# Editing a nanobody against an Elusimicrobiota response regulatory domain

The target is a response regulatory domain-containing protein from unclassified Elusimicrobiota.

Target sequence: MAEEIKIKVIAVDDDETILDIYETGLAADGYDIKTFFSPKKAKEYFSALKPGEAPHVILMDIMMPGIDGISLMHDIHSMDNTAHVPIIAVSGLSDAATLNDALLFGAMDYMVKPFEMETLEAKIKRAFELAQKRAPKPN

Starting nanobody, numbered sequentially along the chain: QVQLVESGGGLVQPGRSLRLSCAASGYAVEDGFNAWYRQAPGKQRELVASINAAGITAYADSVKGRFTISRDNGKNTVYLQMNSLKPEDTAVYYCNVGILRYWGQGTQVTVSS

In silico complex, binder last:
Amino acid sequence: MAEEIKIKVIAVDDDETILDIYETGLAADGYDIKTFFSPKKAKEYFSALKPGEAPHVILMDIMMPGIDGISLMHDIHSMDNTAHVPIIAVSGLSDAATLNDALLFGAMDYMVKPFEMETLEAKIKRAFELAQKRAPKPN
Amino acid sequence: QVQLVESGGGLVQPGRSLRLSCAASGYAVEDGFNAWYRQAPGKQRELVASINAAGITAYADSVKGRFTISRDNGKNTVYLQMNSLKPEDTAVYYCNVGILRYWGQGTQVTVSS
């Protein structure tokens, strides 16, 4: 039986209740979860990553004050070490404009709060699987 | 080496259609983010349409309902179908794959009477 890869997830959200749900729920289901309350601190963390340290999936709240989530998503995609990491945009809004903007600027998928953990995990797993199909390895 | 070859631009009258093509080599369009940008004279380059690895499409408000992004994975090609063209759509259109990573040289679209 092949050993399952522990999926590394980083979540950025200014709602401590949501972060607690991620930390307790995803850890219980075998994920390696790290959370950030502050988009500024998350940006600093991503900017300092070394090769091989990138997460497999990022959960990004797109409606945070200050550095908004769409801007942070753009920054992450501009960094060599994280450019390939799929981002799932998460929002308490379901309006088409917010969804369109997240997708237009490169989100892999979108999740509306409140959500069921089963649905969130399915989206994380799909994003991970799609990222595994990225550009061919060098010879 | 990734190469993108854009085609399909030209001069057309308002209300007509054009289909832009971006043929890629060295990068599989199916596996990533594909987008069309445009840049009018004196303006910043703007994102017009995108399609992600999951096949989900998105559009800038200015083109929604008139433009359609698609891809043909068998030909490794990304398309932009542009209907109901307006003079305001006049720009150089650029194909982008890999979220800002790889760019074509651009194809001119001019919409005028």

Every structure and binding outcome here comes from computation, and none has been measured.

## 1. N52W + A54Y

Judged against the starting design, our first baseline, the N52W + A54Y variant's predicted hold on the target is far looser. Both edits fall in the binder's CDR2 loop, where N52 hydrogen-bonds to the backbone of target A107 and M108, and A54 just grazes target M108, R126 and L130.

The variant has no reliable pose. Two large aromatics may overcrowd this spot, and tryptophan cannot reproduce asparagine's hydrogen-bonding geometry, but the edits' effects can't be separated.

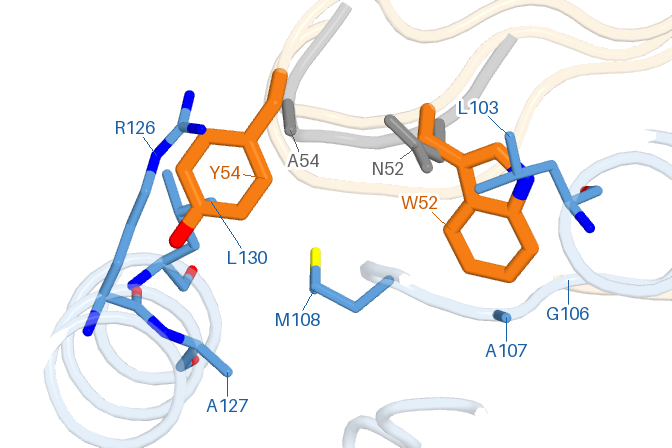
N52W + A54Y laid onto the baseline pose near target A107, M108, R126 and L130, with old side chains in gray, new ones in orange and target residues in blue. Only one of the repeated predictions is pictured each time, with dashes for its possible hydrogen bonds; the text follows the consensus of the predictions, so the two can differ.

## 2. I56R

By the model's reckoning, I56R is a much weaker binder than the baseline. I56, also in CDR2, rests against L103 on a target helix, and with arginine there the complex no longer settles into a dependable arrangement. A flexible, charged side chain is probably a poor substitute in a contact between two hydrophobic residues.

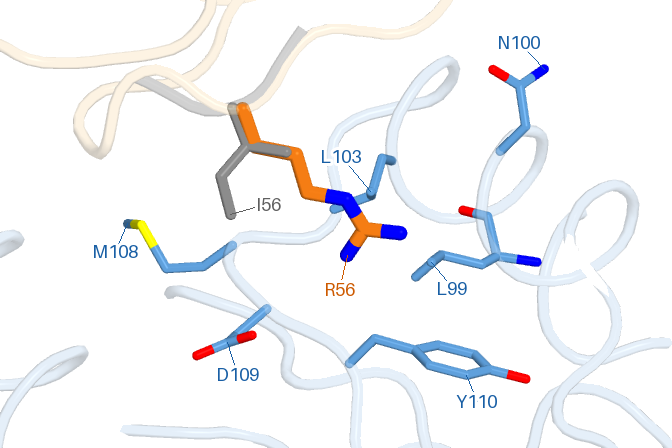
I56R overlaid on the baseline pose, near target L103, D109 and Y110.

## 3. A53D

The A53D variant is expected to bind far more strongly than the baseline. The original CDR2 alanine leans only on target M108. Aspartate keeps that contact, reaches target L130 and forms a salt bridge with target R134.

The likely source of the gain is the charge pair, since a short acidic side chain can engage an arginine that alanine leaves unused. A53D becomes part of the baseline.

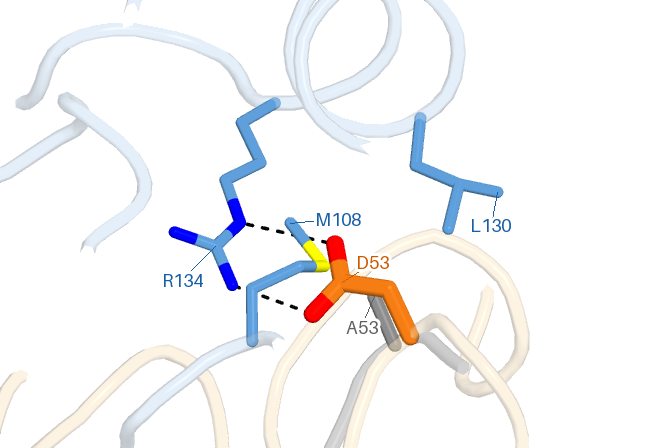
A53D with target M108, L130 and R134.

## 4. D31W + Y102W

D31W + Y102W comes out as a worse predicted binder than the baseline. In CDR1, D31 lies against target K133, and tryptophan touches both K133 and L130. Binder position 102, in CDR3, makes no lasting contact with either ring.

Extra contact evidently isn't enough. Removing a negative charge beside a lysine may cost more than the ring adds, though Y102W could also be acting indirectly.

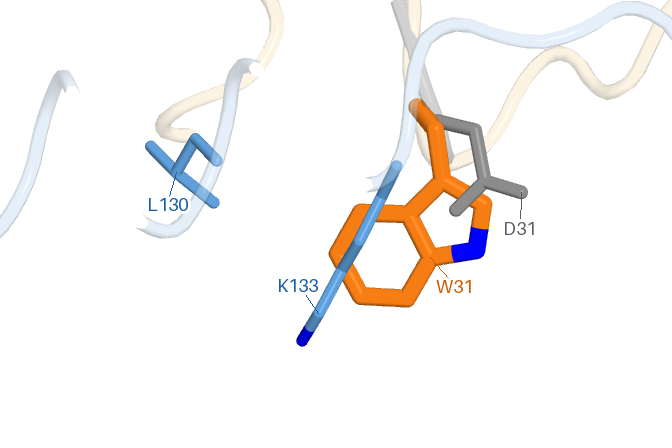
D31W beside target L130 and K133.

## 5. F33H + S50L

F33H + S50L sharply weakens predicted affinity. The binder's F33, in CDR1, covers target L104, F105 and G106 at the end of a helix. Next to it, S50 in CDR2 touches L104 and hydrogen-bonds to the backbone of target L103 and L104.

No trustworthy pose emerges. Histidine puts a more polar ring on a hydrophobic patch, while leucine replaces a hydroxyl with bulk, and either could be responsible.

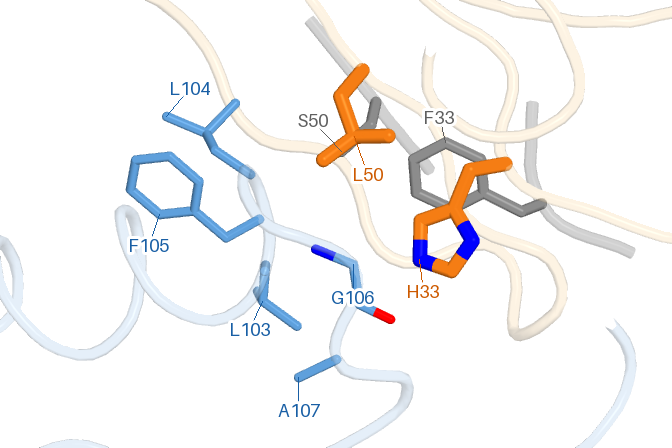
F33H + S50L by the target stretch from L103 to A107.

## 6. S50G + N52A

With S50G + N52A in place, the target is predicted to be engaged far worse than by the baseline. These edits strip the two CDR2 side chains that hydrogen-bond to the target backbone, S50 at L103 and L104, and N52 at A107 and M108.

The model cannot place this variant with confidence. Smaller residues are unlikely to collide with anything, so the loss suggests that at least one of these polar side chains helps position the binder.

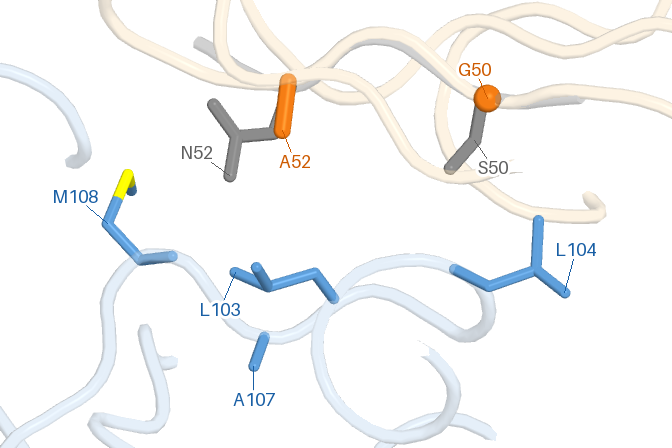
S50G + N52A superimposed on the baseline pose, with target L103, L104, A107 and M108.

## 7. I56F + Y59L

Set against the baseline, I56F + Y59L has a firmer predicted grip. Where the binder's I56 touched only target L103, phenylalanine also reaches D109 and Y110 on a target strand. Further along CDR2, L59 keeps the hydrogen bond to target N100 that Y59 made through its backbone.

Nearby, binder A54 gains a backbone hydrogen bond to target R126 and A58 meets N100, while D53 slips off M108. The ring's wider footprint is a plausible explanation, but neither edit is tested alone. Both join the baseline.

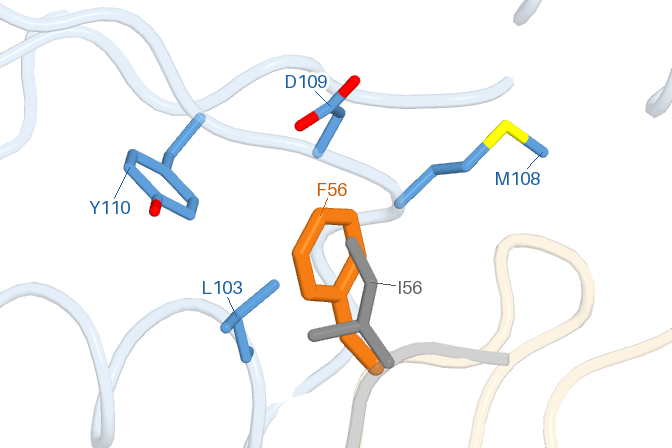
I56F with target L103, M108, D109 and Y110.

## 8. D53R

The model rates D53R a far weaker binder than the baseline. The edit reverses the charge of the CDR2 residue that pairs with target R134, and no convincing pose remains. A long, positive side chain facing another arginine, with target K133 close by, probably brings repulsion and crowding on top of the lost salt bridge.

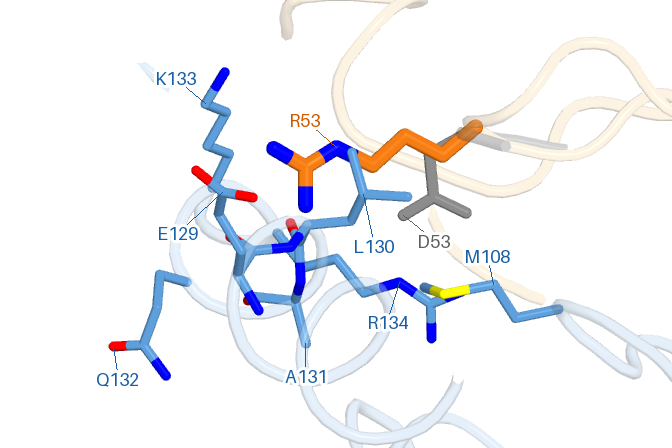
D53R placed on the baseline pose, near target L130, K133 and R134.

## 9. F33Y

F33Y should bind about on par with the baseline. The CDR1 tyrosine still sits against target L104 and G106, and it adds a hydrogen bond to the L104 backbone. It gives up the contact with target F105, however, and the bond between binder A54 and target R126 disappears.

The gains and losses seem to cancel. The site accepts either ring, and the baseline keeps F33.

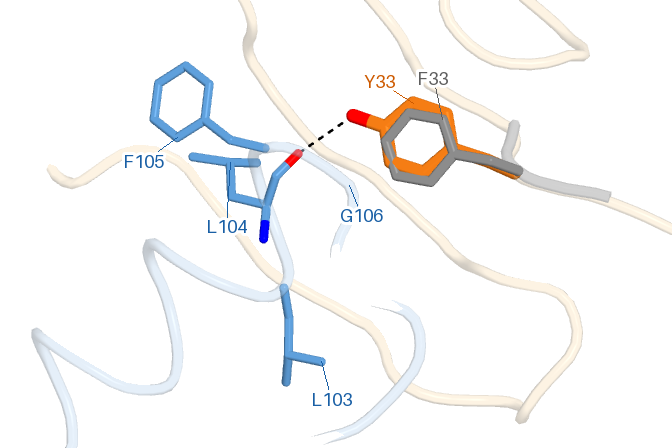
F33Y alongside target L104, F105 and G106.

## 10. Y27D

Y27D is modelled as a much worse binder than the baseline. Y27, in CDR1, only brushes R134, P136 and K137 near the target's C-terminus, and aspartate makes no stable contact at all.

Other contacts shift too. Binder D31 trades its contact with target K133 for a backbone hydrogen bond to R134, D53 returns to target M108, and A54 loses its bond to target R126. These changes don't readily explain so large a drop; the tyrosine may help shape its own loop.

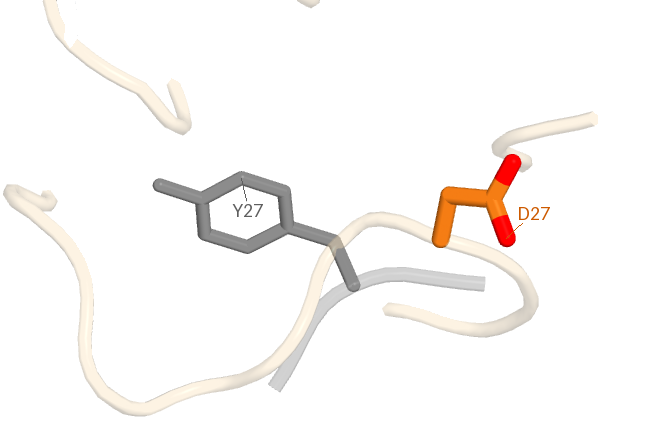
Y27D, with the previous binder laid onto the new pose and no target residue close enough to draw.

## 11. N52K

N52K greatly reduces predicted affinity and leaves the binder without a reliable pose. This time the CDR2 asparagine is changed alone, so the loss can be assigned to position 52.

Lysine can donate hydrogen bonds, but it is longer and charged. The backbone of target A107 and M108 appears to need a compact amide at just the right distance, which also fits the results of the paired edits containing N52W and N52A.

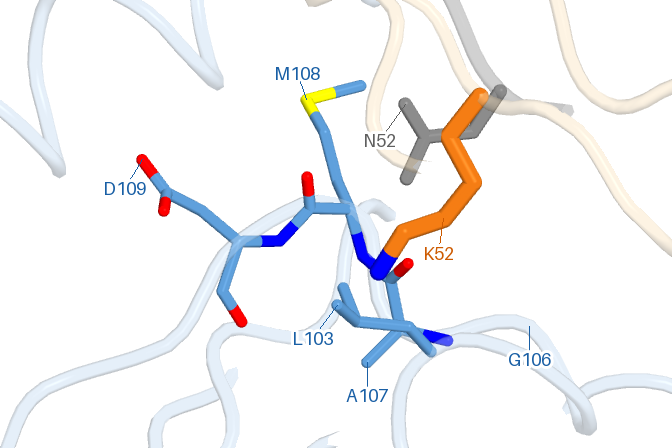
N52K overlaid on the baseline pose, near target G106, A107, M108 and D109.

## 12. G26A + Y27W

With G26A + Y27W, computed binding is weaker than the baseline's. In CDR1, G26 makes a backbone-to-backbone hydrogen bond with target K137, which is absent with alanine. W27 settles against K137, more contact than the tyrosine's light touch.

The binder also loses the contacts of D31 with target K133, F33 with L104 and A54 with R126, although D53 regains M108. Losing glycine's flexibility or adding the larger ring may shift the loop at the expense of the main interface.

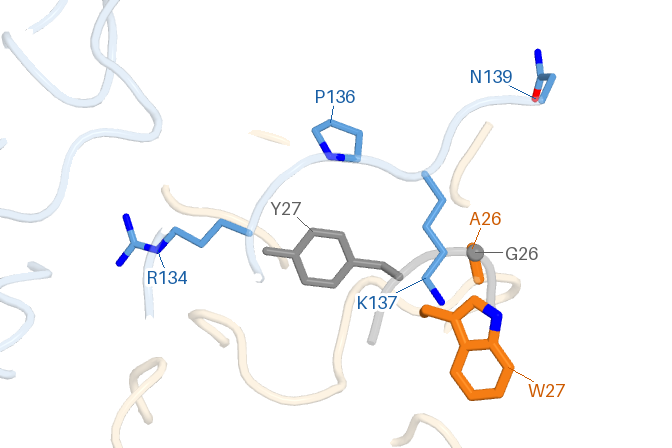
G26A + Y27W near target R134, P136, K137 and N139.

## 13. A58V

Compared with the baseline, A58V's predicted hold is far looser. The CDR2 alanine nestles among N100, L103 and L104 on the target helix, and the valine variant has no dependable pose.

Valine adds just two methyl groups and is still hydrophobic, so the likely problem is space. Alanine seems to let the binder lie close against the helix, where a branched side chain would push it away.

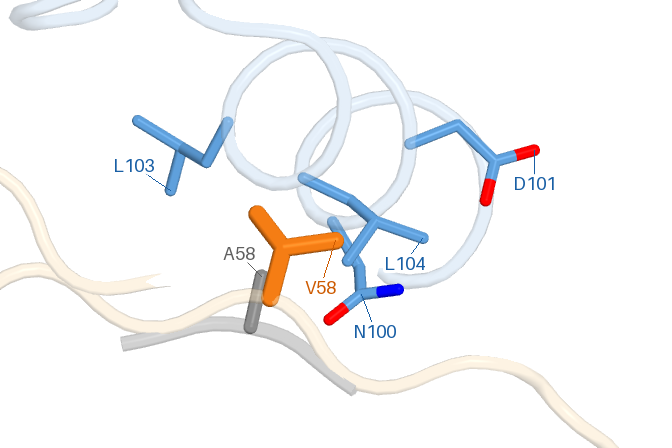
A58V set onto the baseline pose, with target N100, L103 and L104.

## 14. S50Y + I99L

As the model sees it, S50Y + I99L binds much more weakly than the baseline. Tyrosine replaces the small CDR2 serine that bonds to the backbone of target L103 and L104, and leucine replaces the CDR3 isoleucine that touches target H77.

The variant cannot be placed with any certainty. S50Y is the more drastic edit, since its hydroxyl sits at the far end of a bulky ring, but I99L can't be ruled out.

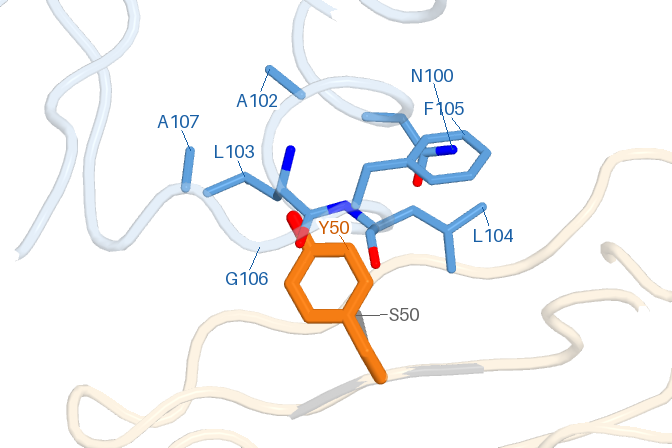
S50Y laid onto the baseline pose, near target L103, L104, F105 and G106.

## 15. F33T + L59T

F33T + L59T is expected to bind far more weakly than the baseline, and it yields no credible pose. Threonine at binder position 33 removes the ring that covers target L104, F105 and G106.

Binder L59 bonds to target N100 through its backbone, which threonine could in principle also do. That makes the missing ring the likelier cause, though this pair doesn't prove it.

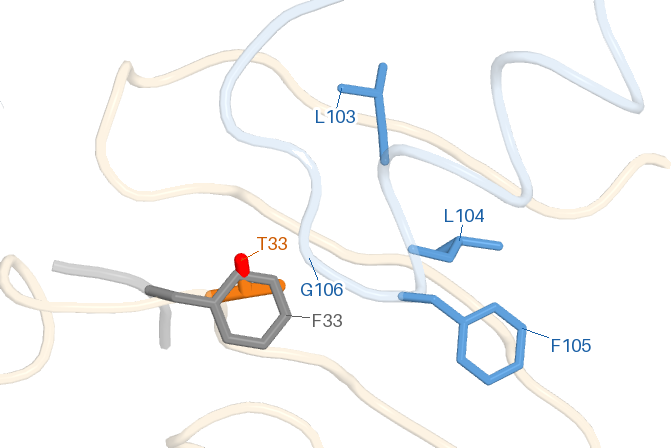
F33T by target L103, L104, F105 and G106.

## 16. I99H

I99H is predicted to be about as good a binder as the baseline. The CDR3 histidine lies against target H77, as isoleucine did, and adds a hydrogen bond to it. Meanwhile, binder A54 loses its bond to target R126.

A polar ring is tolerated here, but the new bond brings no clear net gain, perhaps because both histidines could otherwise bond to water. The edit isn't kept.

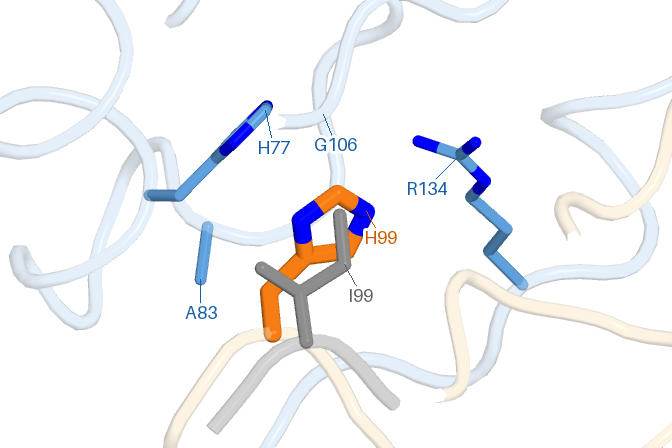
I99H with target H77, A83, G106 and R134.

## 17. V29L + I99F

V29L + I99F improves predicted affinity over the baseline. Binder position 29, in CDR1, has no persistent target contact before or after. In CDR3, F99 keeps the contact with target H77 and extends to G106 and R134, while the binder's F33 loses touch with target L104.

The broad nonpolar ring probably fills this space better than isoleucine does, although an indirect contribution from V29L remains possible. Both edits enter the baseline.

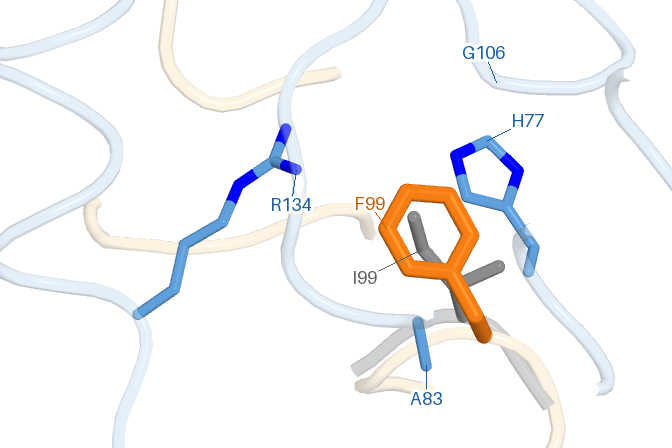
I99F among target H77, A83, G106 and R134.

## 18. D53A

With D53A in place, the target is predicted to be engaged worse than by the baseline. Restoring the original CDR2 alanine exchanges the salt bridge to target R134 for a contact with M108. The binder also loses the contacts of D31 with target K133, F56 with Y110 and F99 with R134.

In return, binder F33 touches target F105, L100 touches H74, and R101 bonds to the backbone of S78. These don't make up the difference, which suggests that the salt bridge still matters after the later edits. D53 stays.

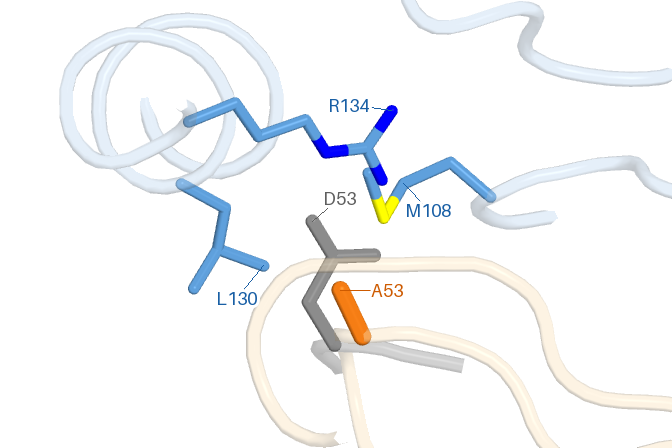
D53A with target M108, L130 and R134.

## The final design and what this target wants

The best design is variant 17, carrying V29L + A53D + I56F + Y59L + I99F. It has a confidently modelled interface and is predicted to bind far better than the starting nanobody.

Final sequence: QVQLVESGGGLVQPGRSLRLSCAASGYALEDGFNAWYRQAPGKQRELVASINDAGFTALADSVKGRFTISRDNGKNTVYLQMNSLKPEDTAVYYCNVGFLRYWGQGTQVTVSS

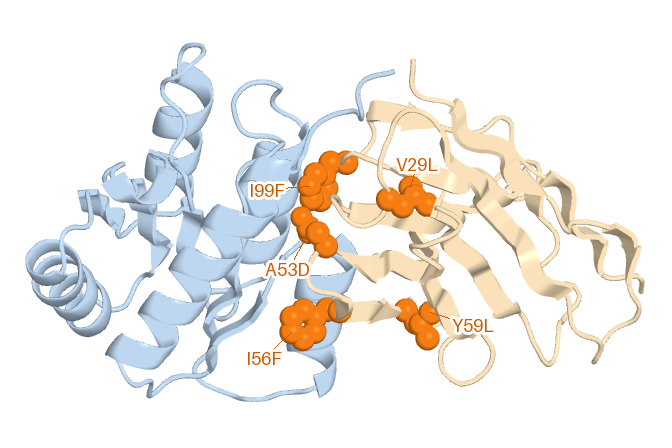
The final complex, with the target in pale blue, the binder in pale orange and the side chains that differ from the start as orange spheres.

The predictions favor a binder whose CDR2 fits closely along the target from N100 to Y110. That means small polar side chains, S50 and N52, to bond with the backbone of target L103, L104, A107 and M108, and an alanine at binder position 58 against the helix. N52 and A58 are each sensitive to a single edit, while the case for S50 rests on paired ones. The clearest gain comes from an aspartate at binder position 53, opposite target R134.

Around this core, the predictions favor aromatic rings: phenylalanine or tyrosine at binder position 33 near target G106, F56 across target L103, D109 and Y110, and F99 between target H77, G106 and R134. F56 and F99 each arrive with a second edit, so their individual roles are inferred. In the final model, framework L47 also covers target L104 and F105, and binder R101 forms a salt bridge with target D80. Binder D61 sits near the like-charged target D101, a possible weakness that goes untested.

The predictions argue against long, positive side chains at binder positions 52, 53 and 56, extra bulk at 58 and probably 50, and replacing Y27 with aspartate, even though that tyrosine hardly meets the target.